Nanobody substitutions against a Bacteroidales DAGKc protein

The target was a DAGKc domain-containing protein from a Bacteroidales bacterium, possibly just one domain of it. The site spanned helices and an adjoining strand, mixing hydrophobic and polar side chains.

Target sequence: MEKPGTFPEWCAIFNPNAGNCKGSKDRDRISDVLGRNGIRFTSLTTTGRGQAKEFTREILAKGYRKIISIGGDGTLHEIINGVFTQDHCLPKEVTIGLVPVGTGNDWGRMFGIPLVYEGAAGVIREGKKLIQ

Starting nanobody (VHH): QVQLVESGGGLVQAGASLRLSCAASGSFTNIGELQMGWYRQAPGKQRELVAAIYPKDGSTNYADSVKGRFTISRDRAKNMVYLQMNSLKPEDTAVYYCNFAYLLRGVIQASWGQGTQVTVSS

The two are predicted to dock like this:
């Protein structure tokens, strides 16, 4: 049995500079939204281009199979390339949750928490069941 | 569900050109398309990304070793992806795999072709 029974099921790869540093500004809000949706995770914060790919390869080697991409399209692309350039698991074994942080989707009516974050957390919660 | 078939590989001299084609077929829909691309694997080496095109905005990514020599393109109507490979070098010798990746309800789905051999002699 290689399942980590005591570790969080998700590892978040977080780009604080996404969306003109919206990721950095919204970090606590995103964590709160994920927590309220029952999503337990540990996080890794990128500091430069290419690091999301390397983090992905590292966490898959450690046995993680559920990854949350917190950032923009570039972060997601690096995660995908990380999944496809390692041999610890098949890509179909990997679940990716997306929390997009970018220009353009901040026009929700809720003060303090953009609707896109609530929607993303909901999809991640439902995706957890779809894996079963 | 999506099936990919590569073609266009072969044995060529250094400096020559080849065009790889990838035909996609089977059950697929306009869902969460992430990446169409080419990976390659030389004997004894890990698989590496060669070129990718990202359907959301049409942007591309190339390995440094192929920039300026290789061009990825796609024909959405025909479900084809191409890799134009110019100024080939012996170091480009590898099996080239077409890749299509998409998200379905938060899970990466990937299709790979069986590969096409490219051999570049000096």
């Amino acid at each position: 049995m290689e399942k980590p029974g005591t570790f969080p099921e998700w590892c978040a790869i977080f780009n604080p500079n996404a969306g003109n540093c919206k990721g950095s500004k919204d970090r606590d809000r995103i964590s709160d939204v994920l927590g309220r949706n029952g999503i337990r995770f540990t996080s890794l914060t990128t500091t430069g281009r290419g690091q999301a790919k390397e983090f992905t390869r590292e966490i898959l080697a450690k046995g993680y199979r559920k990854i949350i991409s917190i950032g923009g399209d570039g972060t997601l692309h690096e995660i995908i390339n990380g999944v496809f350039t390692q041999d610890h698991c098949l890509p179909k074994e990997v679940t990716i949750g997306l929390v997009p942080v970018g220009t353009g989707n901040d026009w929700g009516r809720m003060f303090g928490i953009p609707l896109v974050y609530e929607g993303a957390a909901g999809v991640i919660r439902e995706g957890k069941k779809l894996i079963q | 569900q999506v099936q990919l078939v590569e073609s266009g590989g072969g044995l060529v001299q250094a400096g020559a050109s080849l065009r790889l084609s990838c035909a996609a077929s089977g059950s697929f829909t306009n869902i969460g398309e992430l990446q169409m691309g080419w990976y390659r694997q030389a004997p004894g080496k890990q698989r590496e990304l060669v070129a990718a095109i990202y359907p959301k905005d049409g942007s591309t990514n190339y390995a440094d070793s192929v920039k300026g020599r290789f061009t990825i393109s796609r024909d959405r109507a025909k479900n084809m992806v191409y890799l134009q490979m110019n100024s080939l070098k012996p170091e480009d010798t590898a099996v080239y795999y077409c890749n299509f990746a998409y998200l379905l309800r938060g899970v990466i789905q990937a299709s790979w072709g069986q590969g096409t051999q490219v051999t570049v002699s000096s």

All structures and binding effects here were computed by a prediction model, not measured in the laboratory. Numbering is sequential along each chain rather than by an antibody scheme.

Substitutions were made only in the binder, each time on the best design so far, the incumbent. Initially this was the starting nanobody, whose CDR2 lay at target D73 and H77, with CDR3 reaching target F84, I96 and L130.

The first mutant, R105Y/G106Y, altered CDR3, where R105 rested on target L130 and G106 grazed I96. It was predicted to bind worse. The binder shifted, Y106 met target V123, and Y105 found no lasting partner. Fitting a ring in place of glycine may have displaced the loop.

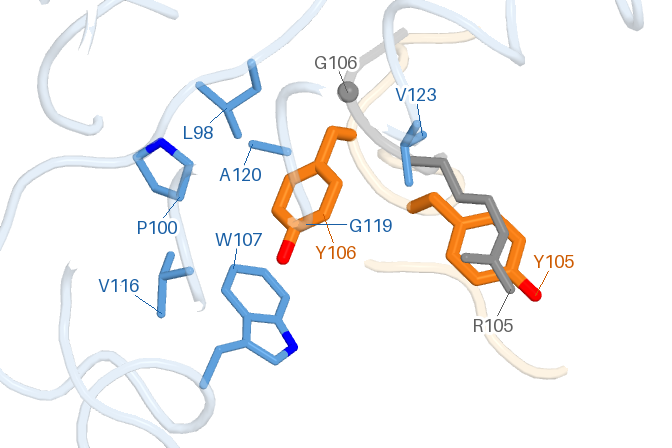
R105Y/G106Y near target L98, W107 and V123, with the old binder laid onto the new pose, old side chains gray, new ones orange and target residues blue. Only one of the repeated predictions is pictured each time, with dashes for its possible hydrogen bonds; the text counts only contacts that most of the models share.

L34W/V107L enlarged a CDR1 leucine lying against target L76 and I80 and a CDR3 valine brushing T95. The modelled interaction got much weaker. The binder could not be placed reliably, perhaps because tryptophan crowded the helix.

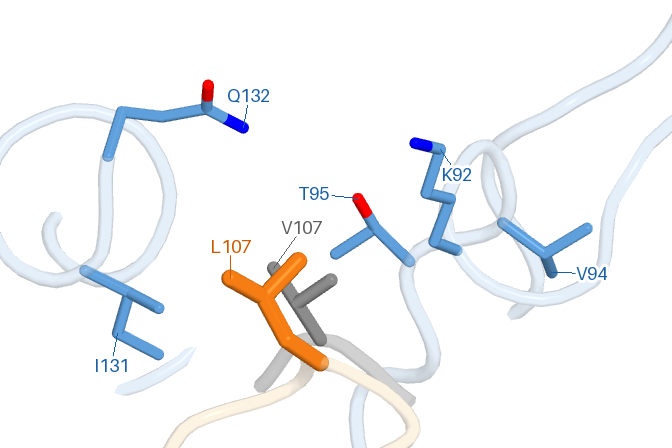
V107L beside target T95 and I131.

In L103I/I108M, both in CDR3, L103 had no consistent partner and I108 touched target I96. This mutant scored below the incumbent. M108 reached target I80, V83 and I96, and I103 skimmed L98, so the contacts did not explain the decline.

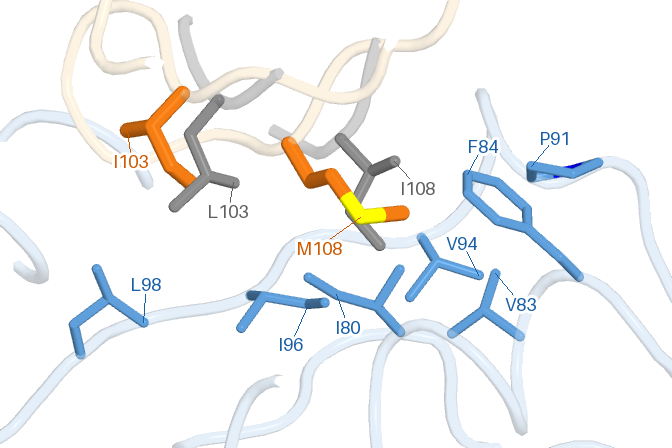
L103I/I108M with target I80, V83, I96 and L98.

L103A alone trimmed that unengaged leucine. Predicted binding was essentially unchanged, and the substitution was not kept. A103 met target F111, binder L34 gained target W107 and F111, and binder K56 also reached W107, all without evident benefit.

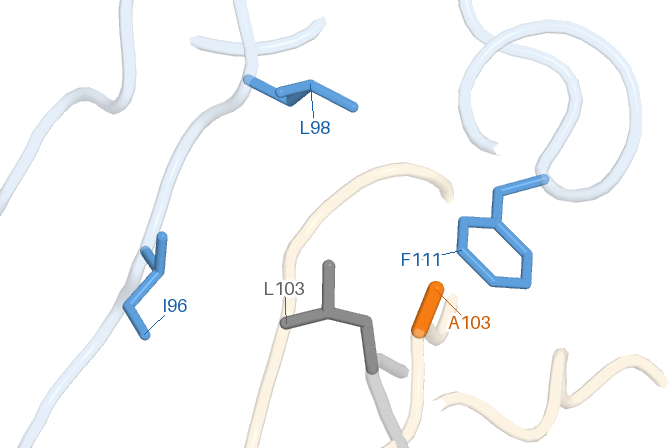
L103A near target I96, L98 and F111.

Y54P/N99L replaced a CDR2 tyrosine resting on target H77 and a CDR3 asparagine against F84. The modelled interface deteriorated sharply, leaving no dependable arrangement. Proline removed an aromatic contact and may have distorted CDR2, though N99L could have contributed.

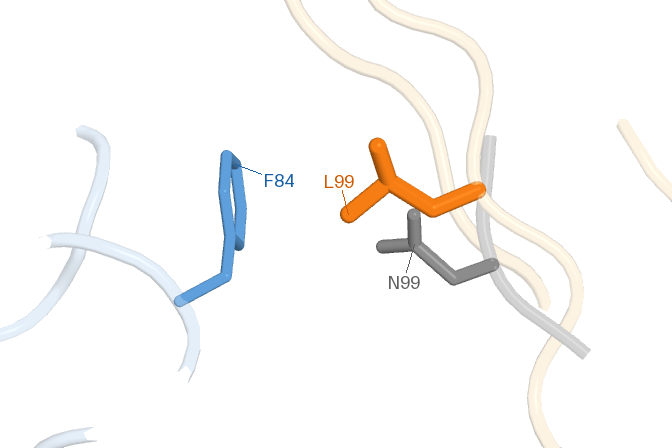
N99L beside target F84.

G106Y/I108S changed two residues at target I96, which the glycine touched lightly and the isoleucine firmly. It was predicted to bind far worse. No convincing complex emerged, plausibly because the loop lost a flexible point and a hydrophobic anchor together.

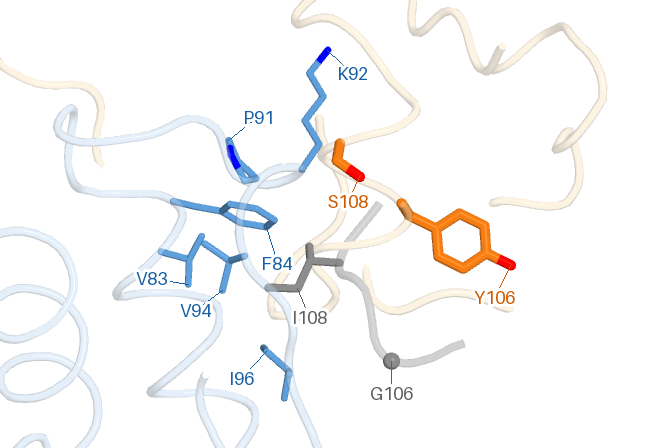
G106Y/I108S laid onto the earlier pose, near target V83, F84 and I96.

Y54M exchanged only the ring on target H77 for a flexible chain. It scored far below the incumbent, and its placement was uncertain. This suggested that hydrophobicity alone could not replace a flat ring against the histidine.

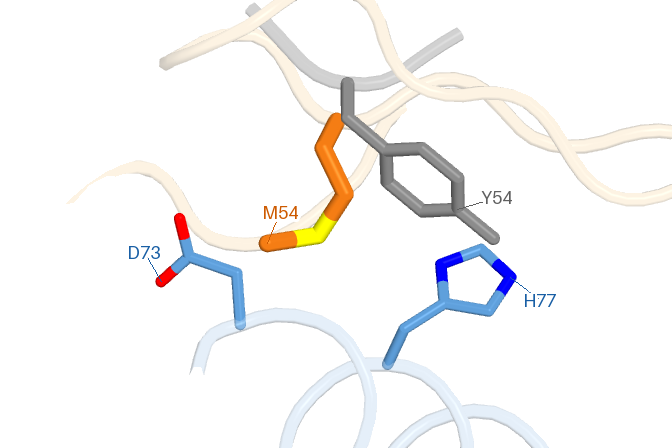
Y54M with target D73 and H77.

Y54S/L103W shrank the same partner of target H77 and enlarged the unengaged L103. The pair was predicted to diminish binding greatly. The binder had no reliable position, consistent with a need for the ring at 54, and the tryptophan's own effect could not be separated.

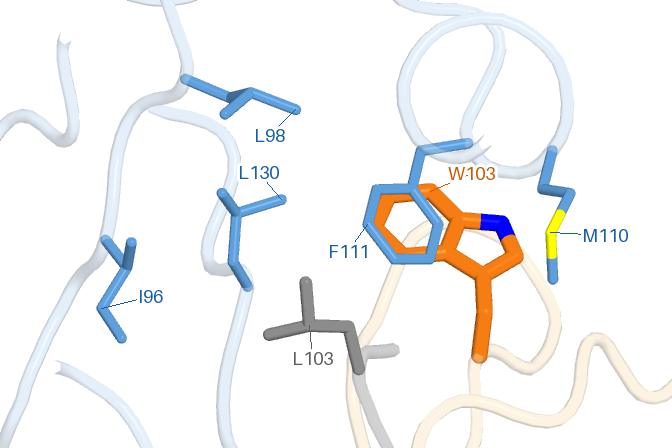
L103W among target L98, M110, F111 and L130.

R105F/A110L replaced the CDR3 arginine on target L130 and an alanine on F84. The modelled interface improved, and this mutant became the incumbent. F105 only brushed target L130, while L110 contacted I80, V83, F84, P91 and I96. Leucine probably filled a hydrophobic hollow between helix and strand, although neither substitution was tested alone.

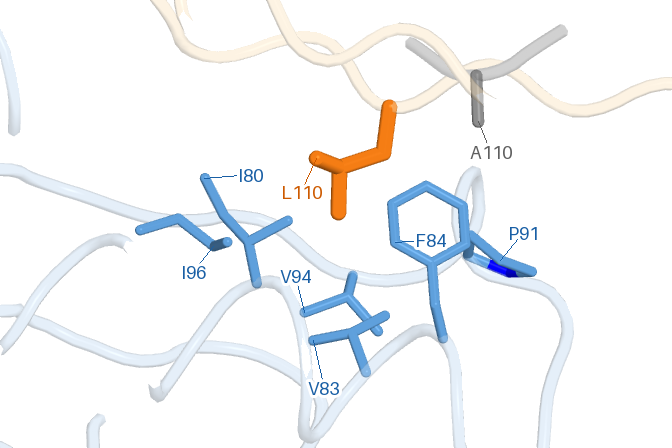
A110L with target I80, V83, F84, P91 and I96.

On that background, I108W/L110S changed the isoleucine, now against target L76 and I96, and the leucine in the hollow. It was predicted to bind much worse. The binder moved, and S110 retained only target F84. W108 met target I80, F84 and I96 and hydrogen-bonded to the V94 backbone, while binder L34 and A101 gained target I80 and F84, respectively. These additions apparently could not replace the original fit.

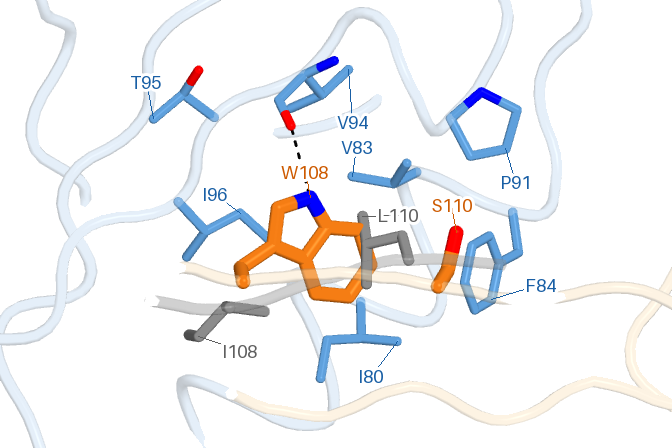
I108W/L110S near target I80, F84, V94 and I96.

Q35E put a charge in CDR1, where glutamine lightly touched target H77, I80 and N81. It scored level with the incumbent and was not retained. E35 hydrogen-bonded to target H77, a gain perhaps offset by the cost of stripping water from the carboxylate.

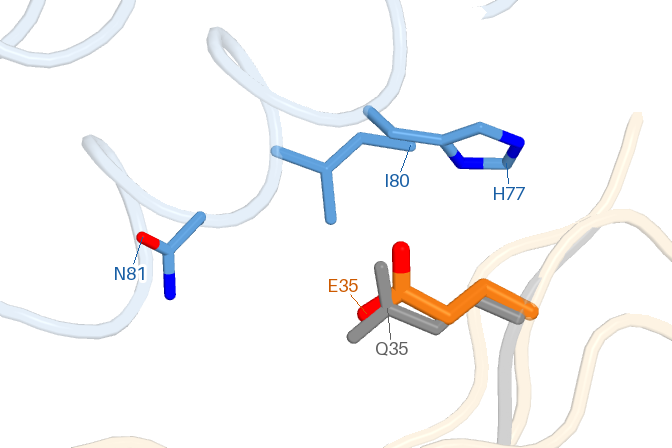
Q35E beside target H77, I80 and N81.

L110R/S111W replaced the leucine in the hollow and a neighbouring serine that grazed target F84. The modelled interaction became far weaker, with no trustworthy placement. Burying a charge among nonpolar residues was a likely cause, though the added tryptophan may also have mattered.

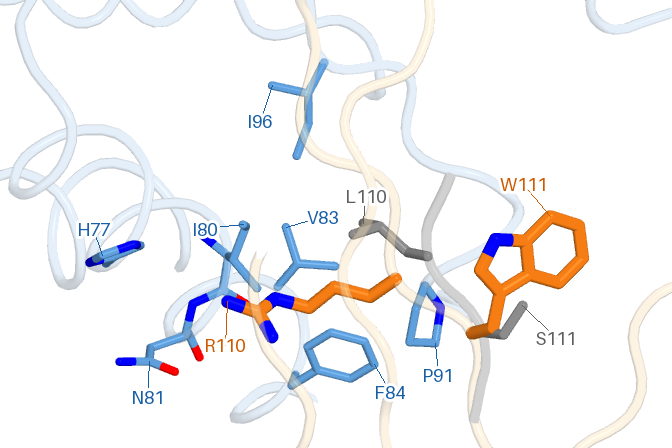
L110R/S111W laid onto the earlier pose, near target I80, V83, F84 and P91.

Y54F/L110F removed the hydroxyl from the ring on target H77 and made the residue in the hollow aromatic. It scored far below the incumbent. Both positions kept their partners, so the contacts offered no explanation. Phenylalanine may have fitted the hollow poorly, or the hydroxyl may have mattered.

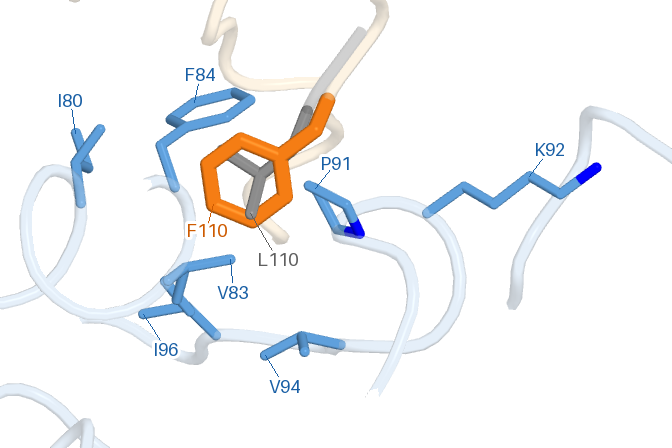
L110F among target I80, V83, F84, P91 and I96.

G106A added a methyl group to the CDR3 glycine, which by then skimmed target V123. This was predicted to diminish binding severely, and the complex became ill-defined. Since both mutants with tyrosine here also fared poorly, the loop probably needed glycine's backbone freedom or small size.

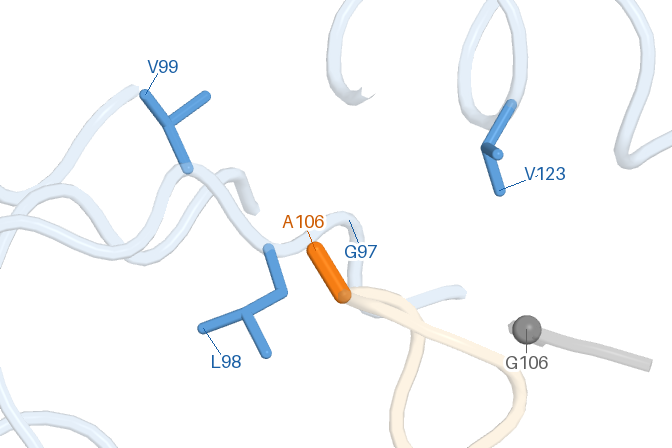
G106A laid onto the earlier pose, near target G97, L98, V99 and V123.

P55S/L103W changed one residue in CDR2 and one in CDR3, neither in regular contact with the target. It was predicted to bind better, and both substitutions were carried forward. S55 stayed unengaged, while W103 settled on target L98. Binder Q35, F105 and V107 gained packing against target I80, L130 and T95, respectively, and binder A101 lost I80. The indole may have seated CDR3 better, but removing proline could have helped indirectly. The result also suggested that Y54S had driven the decline of Y54S/L103W.

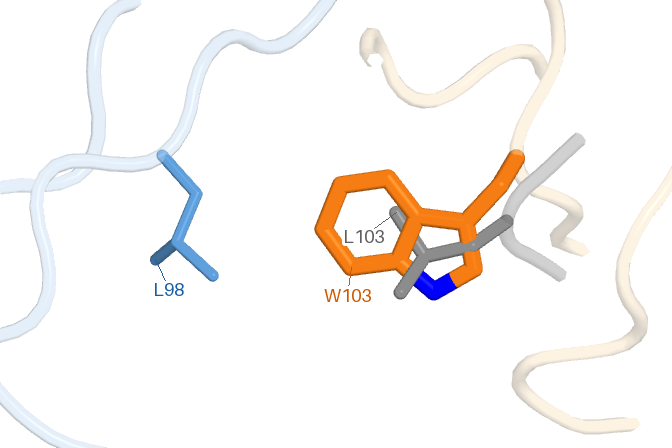
L103W beside target L98.

V107L lengthened a CDR3 valine now lying against target T95 and I131. The modelled interaction got stronger, making this the incumbent. L107 kept both partners and added target I124 and G127, so its longer reach probably buried more surface. In hindsight, L34W was the likelier problem in L34W/V107L, although the backgrounds differed.

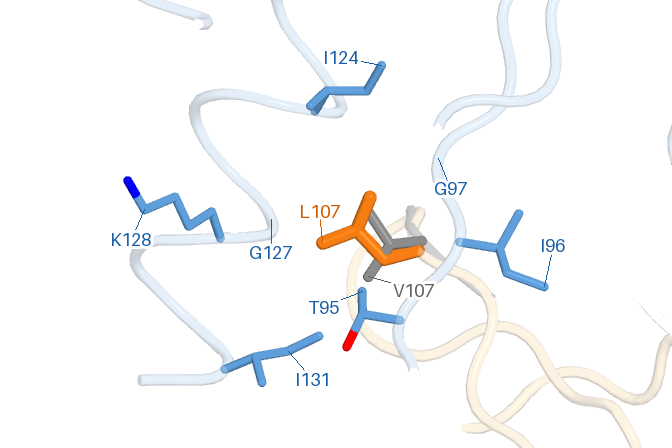
V107L with target T95, I124, G127 and I131.

The best design overall carried P55S/L103W/R105F/V107L/A110L. It was predicted to bind far better than the start, with a confidently modelled interface.

Final sequence: QVQLVESGGGLVQAGASLRLSCAASGSFTNIGELQMGWYRQAPGKQRELVAAIYSKDGSTNYADSVKGRFTISRDRAKNMVYLQMNSLKPEDTAVYYCNFAYWLFGLIQLSWGQGTQVTVSS

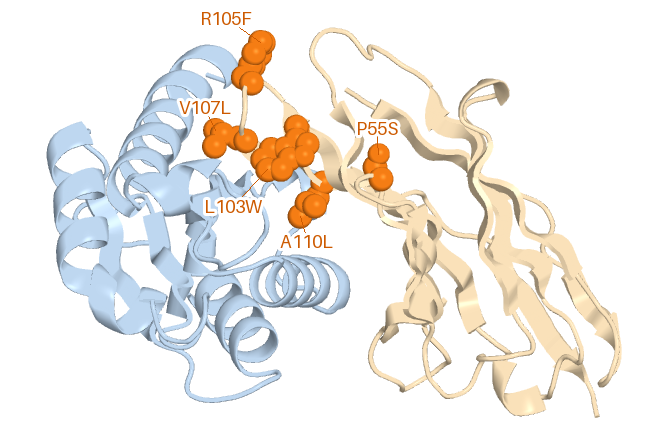
The whole final complex, with the target pale blue, the binder pale orange and side chains differing from the start as orange spheres.

Against this target, the predictions favored a hydrophobic CDR3 with well-matched side chains: leucine at 110 against target I80, V83, F84 and P91, isoleucine at 108 on L76 and I96, and leucine at 107 reaching I124 and I131. Binder W103 and F105 lay on target L98 and L130, though each arrived with another substitution. Backbone hydrogen bonds tied binder I108 and L110 to target I96 and K92. Binder Y39, N99 and W112 surrounded target F84, Y54 set its ring against H77, and the basic K56 and R47 formed salt bridges with target D73 and D87.

The predictions also favored keeping binder G106 and Y54. On the less direct evidence of paired substitutions, they disfavored polar, charged or aromatic residues at 110, replacements for I108, and tryptophan at 34. Extra contacts alone did not ensure better predicted binding.